# Seminar Notes: Designing an Antibody Fv Against a Bacterial LITAF Domain-Containing Protein

Let us begin with a phenylalanine. It sits in a loop of our target, a bacterial LITAF domain-containing protein, with a lysine on one side and a cysteine on the other. Around it lie basic residues, and further off a helix offers glutamines, a valine and acidic groups. A binder here had to satisfy grease and both signs of charge.

Both the structures and the binding outcomes in this talk were computed; none of it was measured.

The target sequence: MGPQTLFFNRNSFLPFLMMNEIQAAEKLQQFAVDKELPFRETALFGVKCPYCGKSDRIRTLEHPEELKDRFTAEEMKRYSALWMTVAPCGEFLGICKFCLNIIKLLENRRRAEAL

The starting antibody Fv, heavy then light: VH: QVQLQESGPGLVAPSQSLSITCTVSGFSLTDYDVNWVRQPPGKGLEWLGMIDDDGYEDYNSALKSRLSISKDNSKSQVFLKMNSLHTDDTARYYCARDSRASLGYWGQGTTVTVSS VL: DIVLTQSPASLSASVGETVTITCRASGNVNNILAWYQQKQGKSPQLLVYYANSLADGVPSRFSGSGSGTQYSLKINSLQPDDFGSYYCQHLKGGKGTFGGGTKLEIK

Structure prediction before any mutation:
Amino acid sequence: MGPQTLFFNRNSFLPFLMMNEIQAAEKLQQFAVDKELPFRETALFGVKCPYCGKSDRIRTLEHPEELKDRFTAEEMKRYSALWMTVAPCGEFLGICKFCLNIIKLLENRRRAEAL
Amino acid sequence: QVQLQESGPGLVAPSQSLSITCTVSGFSLTDYDVNWVRQPPGKGLEWLGMIDDDGYEDYNSALKSRLSISKDNSKSQVFLKMNSLHTDDTARYYCARDSRASLGYWGQGTTVTVSS
Amino acid sequence: DIVLTQSPASLSASVGETVTITCRASGNVNNILAWYQQKQGKSPQLLVYYANSLADGVPSRFSGSGSGTQYSLKINSLQPDDFGSYYCQHLKGGKGTFGGGTKLEIK
């Protein structure tokens, strides 16, 4: 029995801090799809998606601080928490416009890495 | 207000080529992808292909050799061309805007009949 | 290429009933699955995107669910306006594919 399944009741709040990187990325993907993120971003030329293999289809996601006036305070809190779970060291994040996977962007966005 | 409208020839002879124009308004073709879909009479929807905001094209594998999609961003127009028509290409042809990995906005469609 | 298999191909139901339409994918589509309604003589209209997100203006009696290769569209409390055809769709890598459709008819 995993420790995350003990002692919960129907009113317990599951904070994002208990969520692993992959679970958070799935929720971040849904948030990005729902909000049509990124709003405007050019492709990262020469960068291949590590999931689908297509080049030039990764877009940089806007960092939560870039979006502070675009969403409600609750939405921004959720986006920021998901971002911090996926990129705890301040990494850039991207999304592939074709497969919608969330991607870590390293070396100043010159390299894409799967989660 | 997002709108798409298809304009095509109506009646075309077999072995000839089909050209349909999708005219869009309320959004820029540099920001959104456009897809082509057809529906033969009494049958289901068939995806034909797409052109994305950057000009990347992809096509239904079974029809790829006969299809081309292009666009003119400044005129807000997307073009579908299909060569070597058969009577089985009789259908209603739609253009639709892709957003959220889904087709949220559709034109009314234009009927193309392939007949001698 | 992904193949989508819808079932049933046709379905009869009465106003007020609840129905479920299914879509099985030949491979994992990772929730990138949309549902459309098409009324006779009209263009398709988006109902659900990303497996379970309702499109703008769609009544809450419609809901999508599923994951991996198995997806469903549920329609609670059918209204007269809900009769028509329903299609699932997957769009990956620029390529799209539609399910074969489900015709929902008044009983």

Numbering runs sequentially along each chain. Each heading lists the mutations, so pause there and guess. Every variant was built on the best design so far.

## Variant 1: VL N30T + N31Y + G94W

This variant was predicted to impair binding severely, and the starting design stayed in place. Asn30 and Asn31 sat in CDR-L1, Gly94 in CDR-L3. Asn30 only grazed the target's Gln29, Gly94 only grazed Phe98, and Asn31 had no lasting contact. The model could not place the new side chains dependably. One possible reason is bulk: tyrosine and tryptophan are far larger than what they replaced.

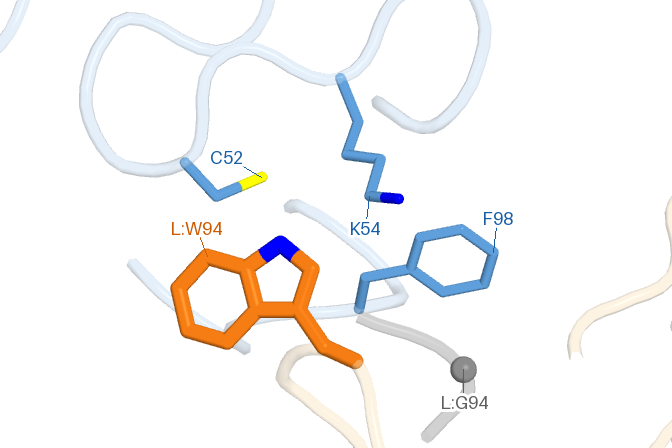
VL G94W laid onto the earlier design's pose, near target residues Cys52, Lys54 and Phe98; the old side chain is gray, the new one orange and the target blue. Here and below, any dashes link polar atoms that lie close in one sampled model; the description keeps to bonds found in a majority of the models.

## Variant 2: VH D33Q + R100L, VL Y50Q

This one scored far below the best design so far in the predictions, so nothing was carried forward. VH Asp33, in CDR-H1, had formed a salt bridge with Lys97. VH Arg100, in CDR-H3, had paired with Glu36, hydrogen-bonded to the backbone of Asp34 and lain against Val33. VL Tyr50, in CDR-L2, had covered Gln29, Gln30 and Val33. No trustworthy pose came back. Glutamine and leucine carry no charge, so the loss of two salt bridges probably contributed.

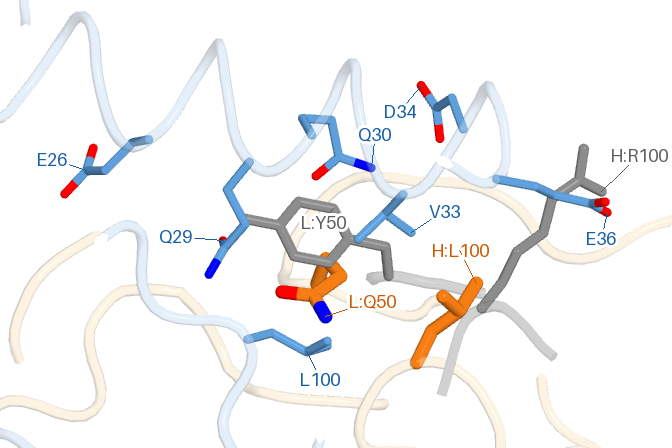
VL Y50Q and VH R100L, with target residues including Gln29, Val33, Asp34 and Glu36.

## Variant 3: VH Y56T, VL Y49W + S53F

Affinity was expected to be greatly reduced, and the starting design remained the one to beat. VH Tyr56, in CDR-H2, had hydrogen-bonded to Lys54 and rested on Arg57 and Phe98. VL Tyr49, a framework residue, touched Val33 and Asp34, while VL Ser53, in CDR-L2, hydrogen-bonded to Asp34. The new contacts could not be resolved. Threonine has no aromatic ring to set against Phe98, which may be part of the answer, but three changes came at once.

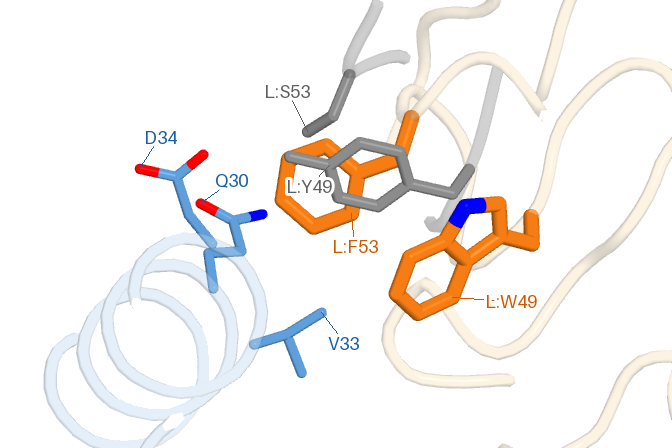
VL S53F and Y49W, with target residues Gln30, Val33 and Asp34.

## Variant 4: VH D54I, VL S53R + G93F

Again the variant was expected to be a much weaker binder, and it was dropped. VH Asp54, in CDR-H2, had bridged to both Arg57 and Arg59. VL Ser53 had its hydrogen bond to Asp34, and VL Gly93, in CDR-L3, shared a backbone-to-backbone hydrogen bond with Phe98. The model offered no reliable replacement contacts. Isoleucine cannot answer two arginines with charge, a plausible share of the loss.

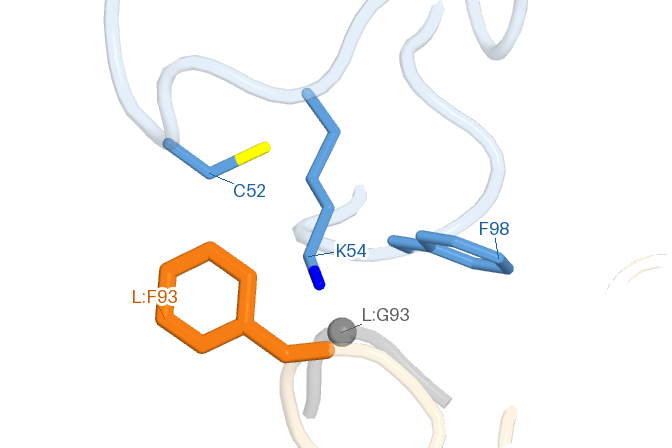
VL G93F laid onto the earlier design's pose, near target residues Cys52, Lys54 and Phe98.

## Variant 5: VH Y56H, VL G93D

A large predicted drop in binding followed, so the starting design held. Tyr56 lost its place over Arg57 and Phe98, and Gly93 its place beside Phe98, with no dependable pose for either newcomer. Histidine is a ring too, but a smaller and more polar one, so it may have covered the phenylalanine less well. The aspartate could equally have been responsible.

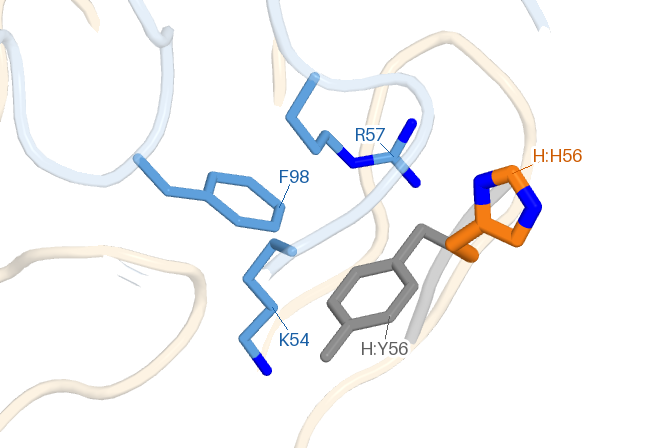
VH Y56H laid onto the earlier design's pose, near target residues Lys54, Arg57 and Phe98.

## Variant 6: VH D31W + Y56I

Predicted binding fell far below that of the best design so far, which was kept. VH Asp31, in CDR-H1, had made a salt bridge with Arg40; tryptophan has no charge to offer in return. Isoleucine at position 56 was greasy but lacked both the ring and the hydroxyl. Neither side chain was placed with confidence, so the two effects could not be separated.

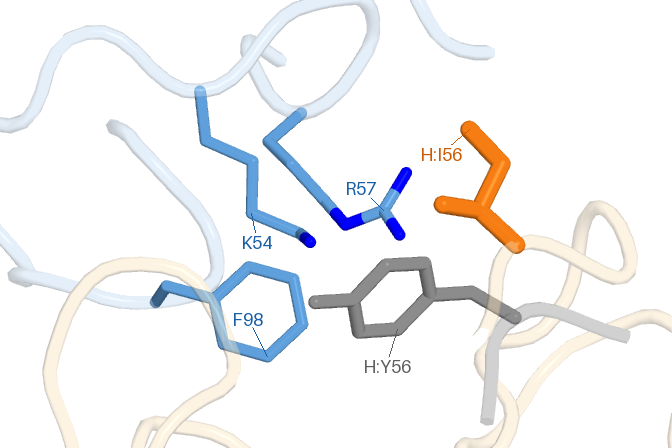
VH Y56I, with target residues Lys54, Arg57 and Phe98.

## Variant 7: VH D52I + D53T, VL Y50F

This variant was predicted to impair binding, though less drastically than those before it, and it was not carried forward. Here the contacts were readable. VH Asp52 and Asp53, both in CDR-H2, had bridged to Lys97, and to Arg57 and Arg59 respectively. Ile52 rested on Lys97 and Phe98 instead, and Thr53 hydrogen-bonded to Glu41. VL Phe50 kept tyrosine's contacts with Gln29, Gln30 and Val33 but not the hydrogen bond to Gln29. The likeliest cost was the lost negative charge facing a basic patch.

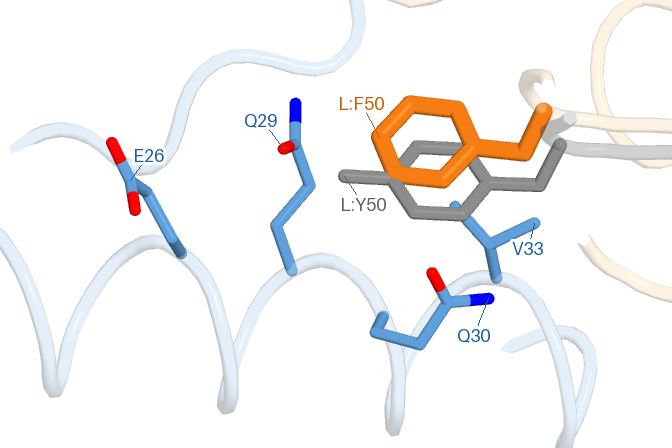
VL Y50F, with target residues Glu26, Gln29, Gln30 and Val33.

## Variant 8: VH Y56N, VL G93S

The prediction was for far weaker binding, and the starting design stayed put. Asparagine could still hydrogen-bond in principle, and serine is among the smallest replacements for glycine. Even so, no reliable pose emerged to replace Tyr56's contact with Arg57 and Phe98 or Gly93's backbone bond to Phe98. The missing aromatic ring is one reasonable suspect.

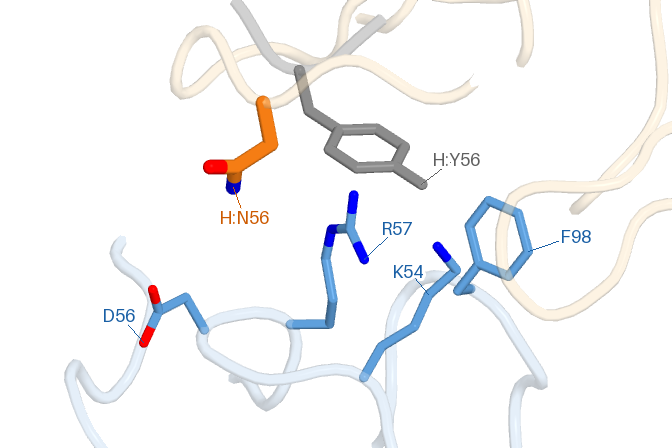
VH Y56N, with target residues Lys54, Asp56, Arg57 and Phe98.

## Variant 9: VH R100Y, VL S53K

This pair was expected to reduce affinity greatly, so it too was set aside. Arg100 had been the positive partner for Glu36, and tyrosine carries no such charge. Lysine at VL position 53 brought a positive charge near Asp34, which sounds attractive on paper, yet the model settled on no dependable pose. The lost charge at position 100 may have mattered most, but the pair left that open.

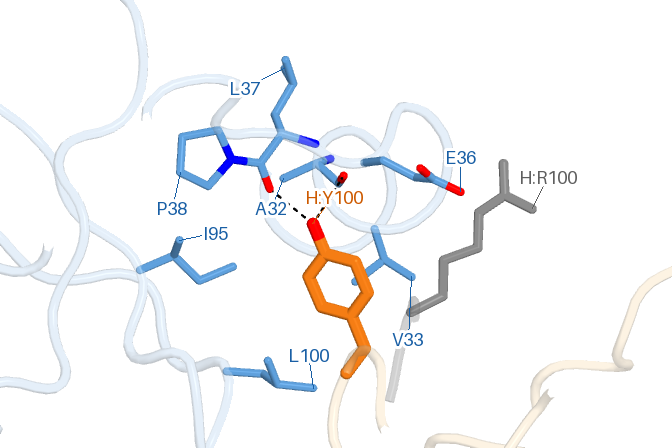
VH R100Y, with target residues including Val33, Glu36, Leu37 and Leu100.

## Variant 10: VH Y32K, VL G93Q

Here the prediction was a large improvement, and this variant became the best design so far. VH Tyr32, in CDR-H1, had merely brushed Glu36; Lys32 formed a salt bridge with it. VL Gln93 kept glycine's backbone-to-backbone hydrogen bond with Phe98 and also laid its side chain against that ring. There were costs: Tyr56 lost its hydrogen bond to Lys54, and Arg100 its salt bridge with Glu36. The added charge pairing and side-chain contact probably helped, though their shares are unknown.

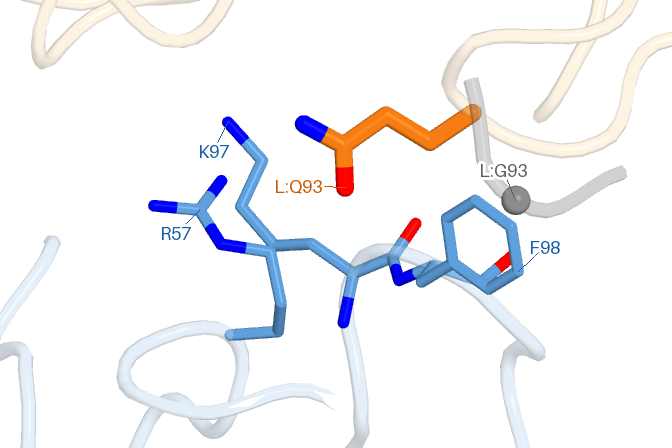
VL G93Q, with the old binder laid onto the new pose, near target residues Arg57, Lys97 and Phe98.

## Variant 11: VL I32L + Y50S

Binding was predicted to be far worse, and the Lys32/Gln93 design was retained. VL Leu32, in CDR-L1, still rested on Leu100, as isoleucine had. Tyr50 had hydrogen-bonded to Gln29 and the backbone of Glu26 while covering Gln29, Gln30 and Val33; Ser50 only skimmed Val33. Serine's small size is the natural explanation, although leucine at position 32 was not tested alone.

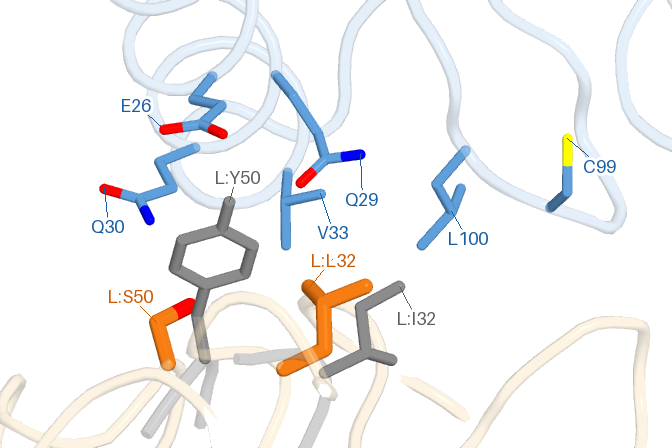
VL Y50S and I32L, with target residues including Glu26, Gln29, Val33 and Leu100.

## Variant 12: VL N31H + I32S

This variant came out as the weaker binder in the predictions, by a plain rather than a large margin, and was not kept. Position 31 made no lasting contact as asparagine or as histidine. At position 32, isoleucine had lain against Leu100, and serine scarcely reached it. Swapping a greasy side chain for a small polar one beside a leucine probably hurt.

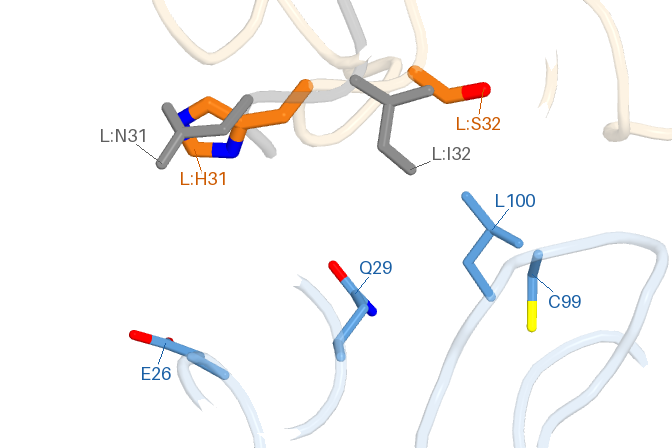
VL I32S and N31H, with target residues Glu26, Gln29, Cys99 and Leu100.

## Variant 13: VH D53Y + E57K, VL Y50L

This variant was predicted to improve binding, and it took over as the best design so far. Asp53 had bridged to Arg59 and Lys97 but sat near Glu41, another negative charge. Tyr53 hydrogen-bonded to Glu41 and Arg59 and lay along Glu41 and Lys97. VL Leu50 gave up tyrosine's hydrogen bonds and settled on Val33 and Asp34. VH position 57, in CDR-H2, touched nothing before or after.

Elsewhere, VL Asn28 and Asn30 gained hydrogen bonds to Glu26, while Asp33 lost its salt bridge with Lys97, Arg100 its bond to Asp34's backbone, and Ile32 its contact with Leu100. Relief of the repulsion at Glu41 is a fair guess at one cause.

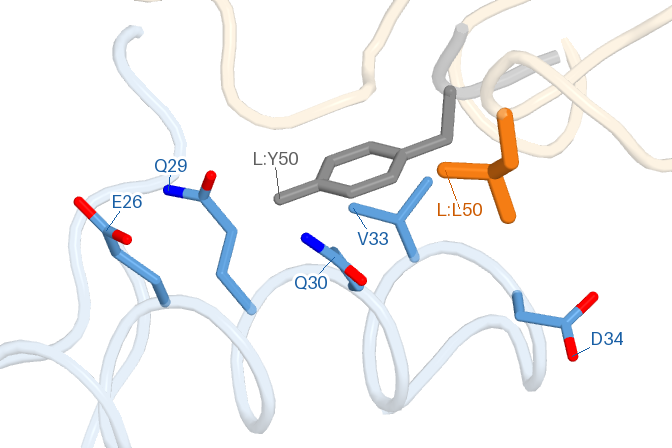
VL Y50L, with target residues Glu26, Gln29, Gln30, Val33 and Asp34.

## Variant 14: VH Y53L + S99K, VL Y49S

The predictions put this variant below the best design so far, which therefore stood. Leu53 lost the hydrogen bonds to Glu41 and Arg59 and only grazed Arg59 and Lys97. VH Ser99, in CDR-H3, had hydrogen-bonded to Glu36; Lys99 scarcely met it. VL Ser49 lost even tyrosine's light touch on Asp34. Arg100 gained a salt bridge with Asp34, which evidently did not compensate. Leucine's inability to hydrogen-bond at position 53 may explain part of the drop.

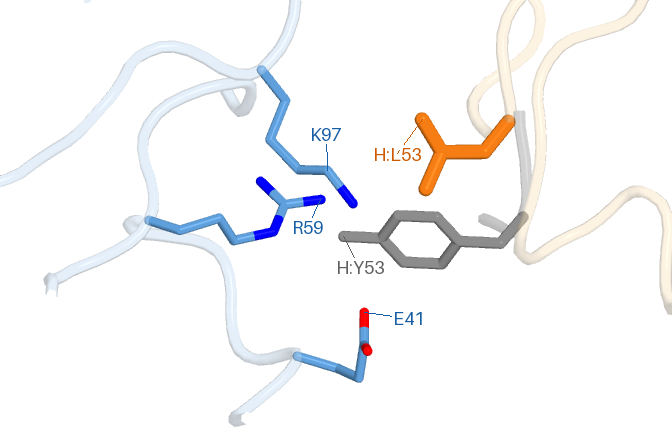
VH Y53L, with target residues Glu41, Arg59 and Lys97.

## Variant 15: VH D98P, VL K95I

This variant was expected to be a stronger binder and became the best design so far. Yet neither VH position 98, in CDR-H3, nor VL position 95, in CDR-L3, touched the target before or after. Gln93 regained its contact with Phe98, while Lys32 lost its salt bridge with Glu36. The contacts do not really explain the gain. Proline restricts a loop's flexibility, which may have helped, but that is conjecture.

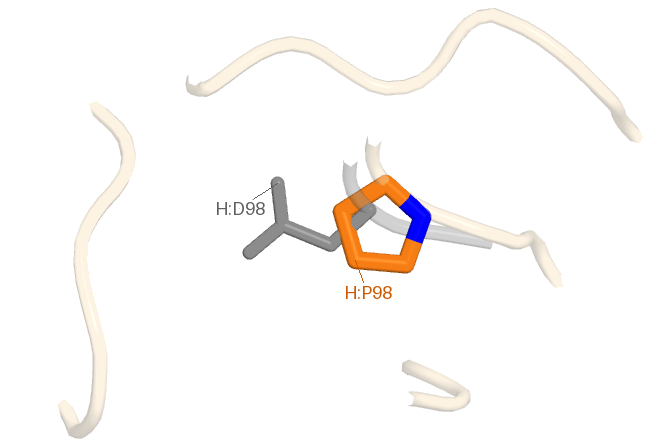
VH D98P, with no target residue close enough to be drawn.

## Variant 16: VH Y53F, VL Y49N + L50F

Predicted affinity dropped sharply, and the Pro98/Ile95 design was kept. Tyr53 had hydrogen-bonded to Glu41, including its backbone, and lain against Glu41 and Lys97. Phenylalanine keeps the ring but not the hydroxyl. Leu50 had rested on Val33 and Asp34, and Tyr49 had just reached Asp34. No trustworthy pose showed what replaced them. The missing hydroxyl is a sensible suspect, not a proven one.

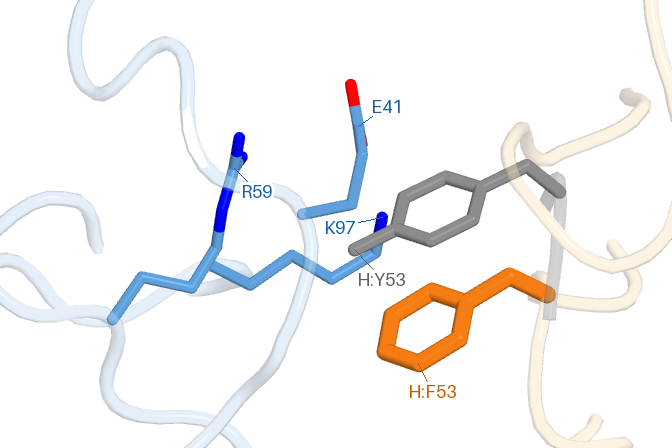
VH Y53F, with target residues Glu41, Arg59 and Lys97.

## Variant 17: VL N30S + I32L

This variant scored far below the best design so far in the predictions and was not adopted. Asn30 had hydrogen-bonded to Gln29, Gln30 and the backbone of Glu26. Ser30 kept a backbone hydrogen bond to Gln30 and a bond to Glu26, but lost Gln29. Leu32 moved from Val33 to Leu100. Tyr53 also let go of Glu41, and Tyr56's regained bond to Lys54 did not make up for it. Serine's shorter reach probably contributed.

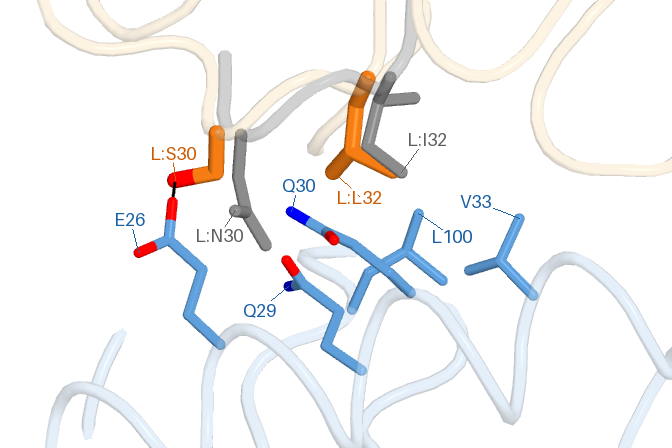
VL N30S and I32L, with target residues including Glu26, Gln29, Gln30, Val33 and Leu100.

## The final design, and what this target wants

The best design overall was the one from variant 15, predicted to bind far better than the start. It carried VH Y32K, D53Y, E57K and D98P, with VL Y50L, G93Q and K95I.

The final sequence, heavy then light: VH: QVQLQESGPGLVAPSQSLSITCTVSGFSLTDKDVNWVRQPPGKGLEWLGMIDYDGYKDYNSALKSRLSISKDNSKSQVFLKMNSLHTDDTARYYCARPSRASLGYWGQGTTVTVSS VL: DIVLTQSPASLSASVGETVTITCRASGNVNNILAWYQQKQGKSPQLLVYLANSLADGVPSRFSGSGSGTQYSLKINSLQPDDFGSYYCQHLKQGIGTFGGGTKLEIK

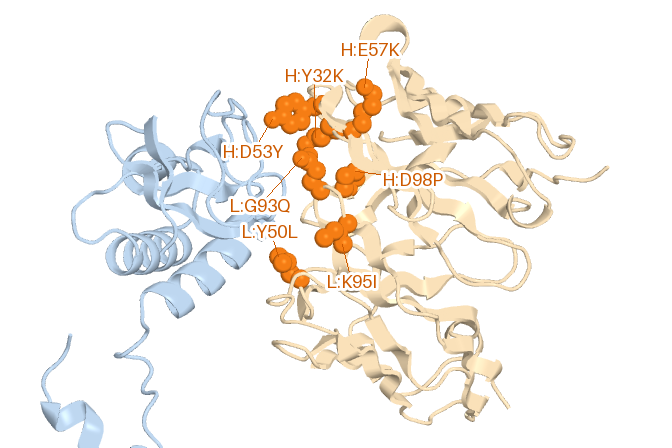
The whole final complex, target pale blue and binder pale orange, with the side chains that differ from the start as orange spheres.

What did the predictions favor? Against the basic patch of Arg57 and Lys97, they favored acidic side chains at VH 33, 52 and 54; every variant that removed one lost ground, always alongside other changes. At VH 53, tyrosine did best, meeting both Glu41 and Lys97, while threonine, leucine and phenylalanine all appeared in losing combinations.

Beside Phe98, the predictions favored keeping VH Tyr56: threonine, histidine, isoleucine and asparagine each came with a large drop, never tested alone. VL Gln93 suited the same phenylalanine, whereas phenylalanine, aspartate and serine there accompanied losses.

Toward the helix, VH Arg100 seemed worth keeping near Val33, Asp34 and Glu36, as did VL Asn30 near Glu26, Gln29 and Gln30. Val33 favored greasy neighbors: leucine at VL 50 and isoleucine at VL 32. Serine looked poor at both, and leucine at 32 fell short twice, each time with a partner mutation.

So the advice, as far as computation can carry it, is to match charge with opposite charge, keep an aromatic ring by Phe98, and avoid small polar replacements where the binder meets Val33 and Leu100. Whether any of these designs truly binds remains unknown.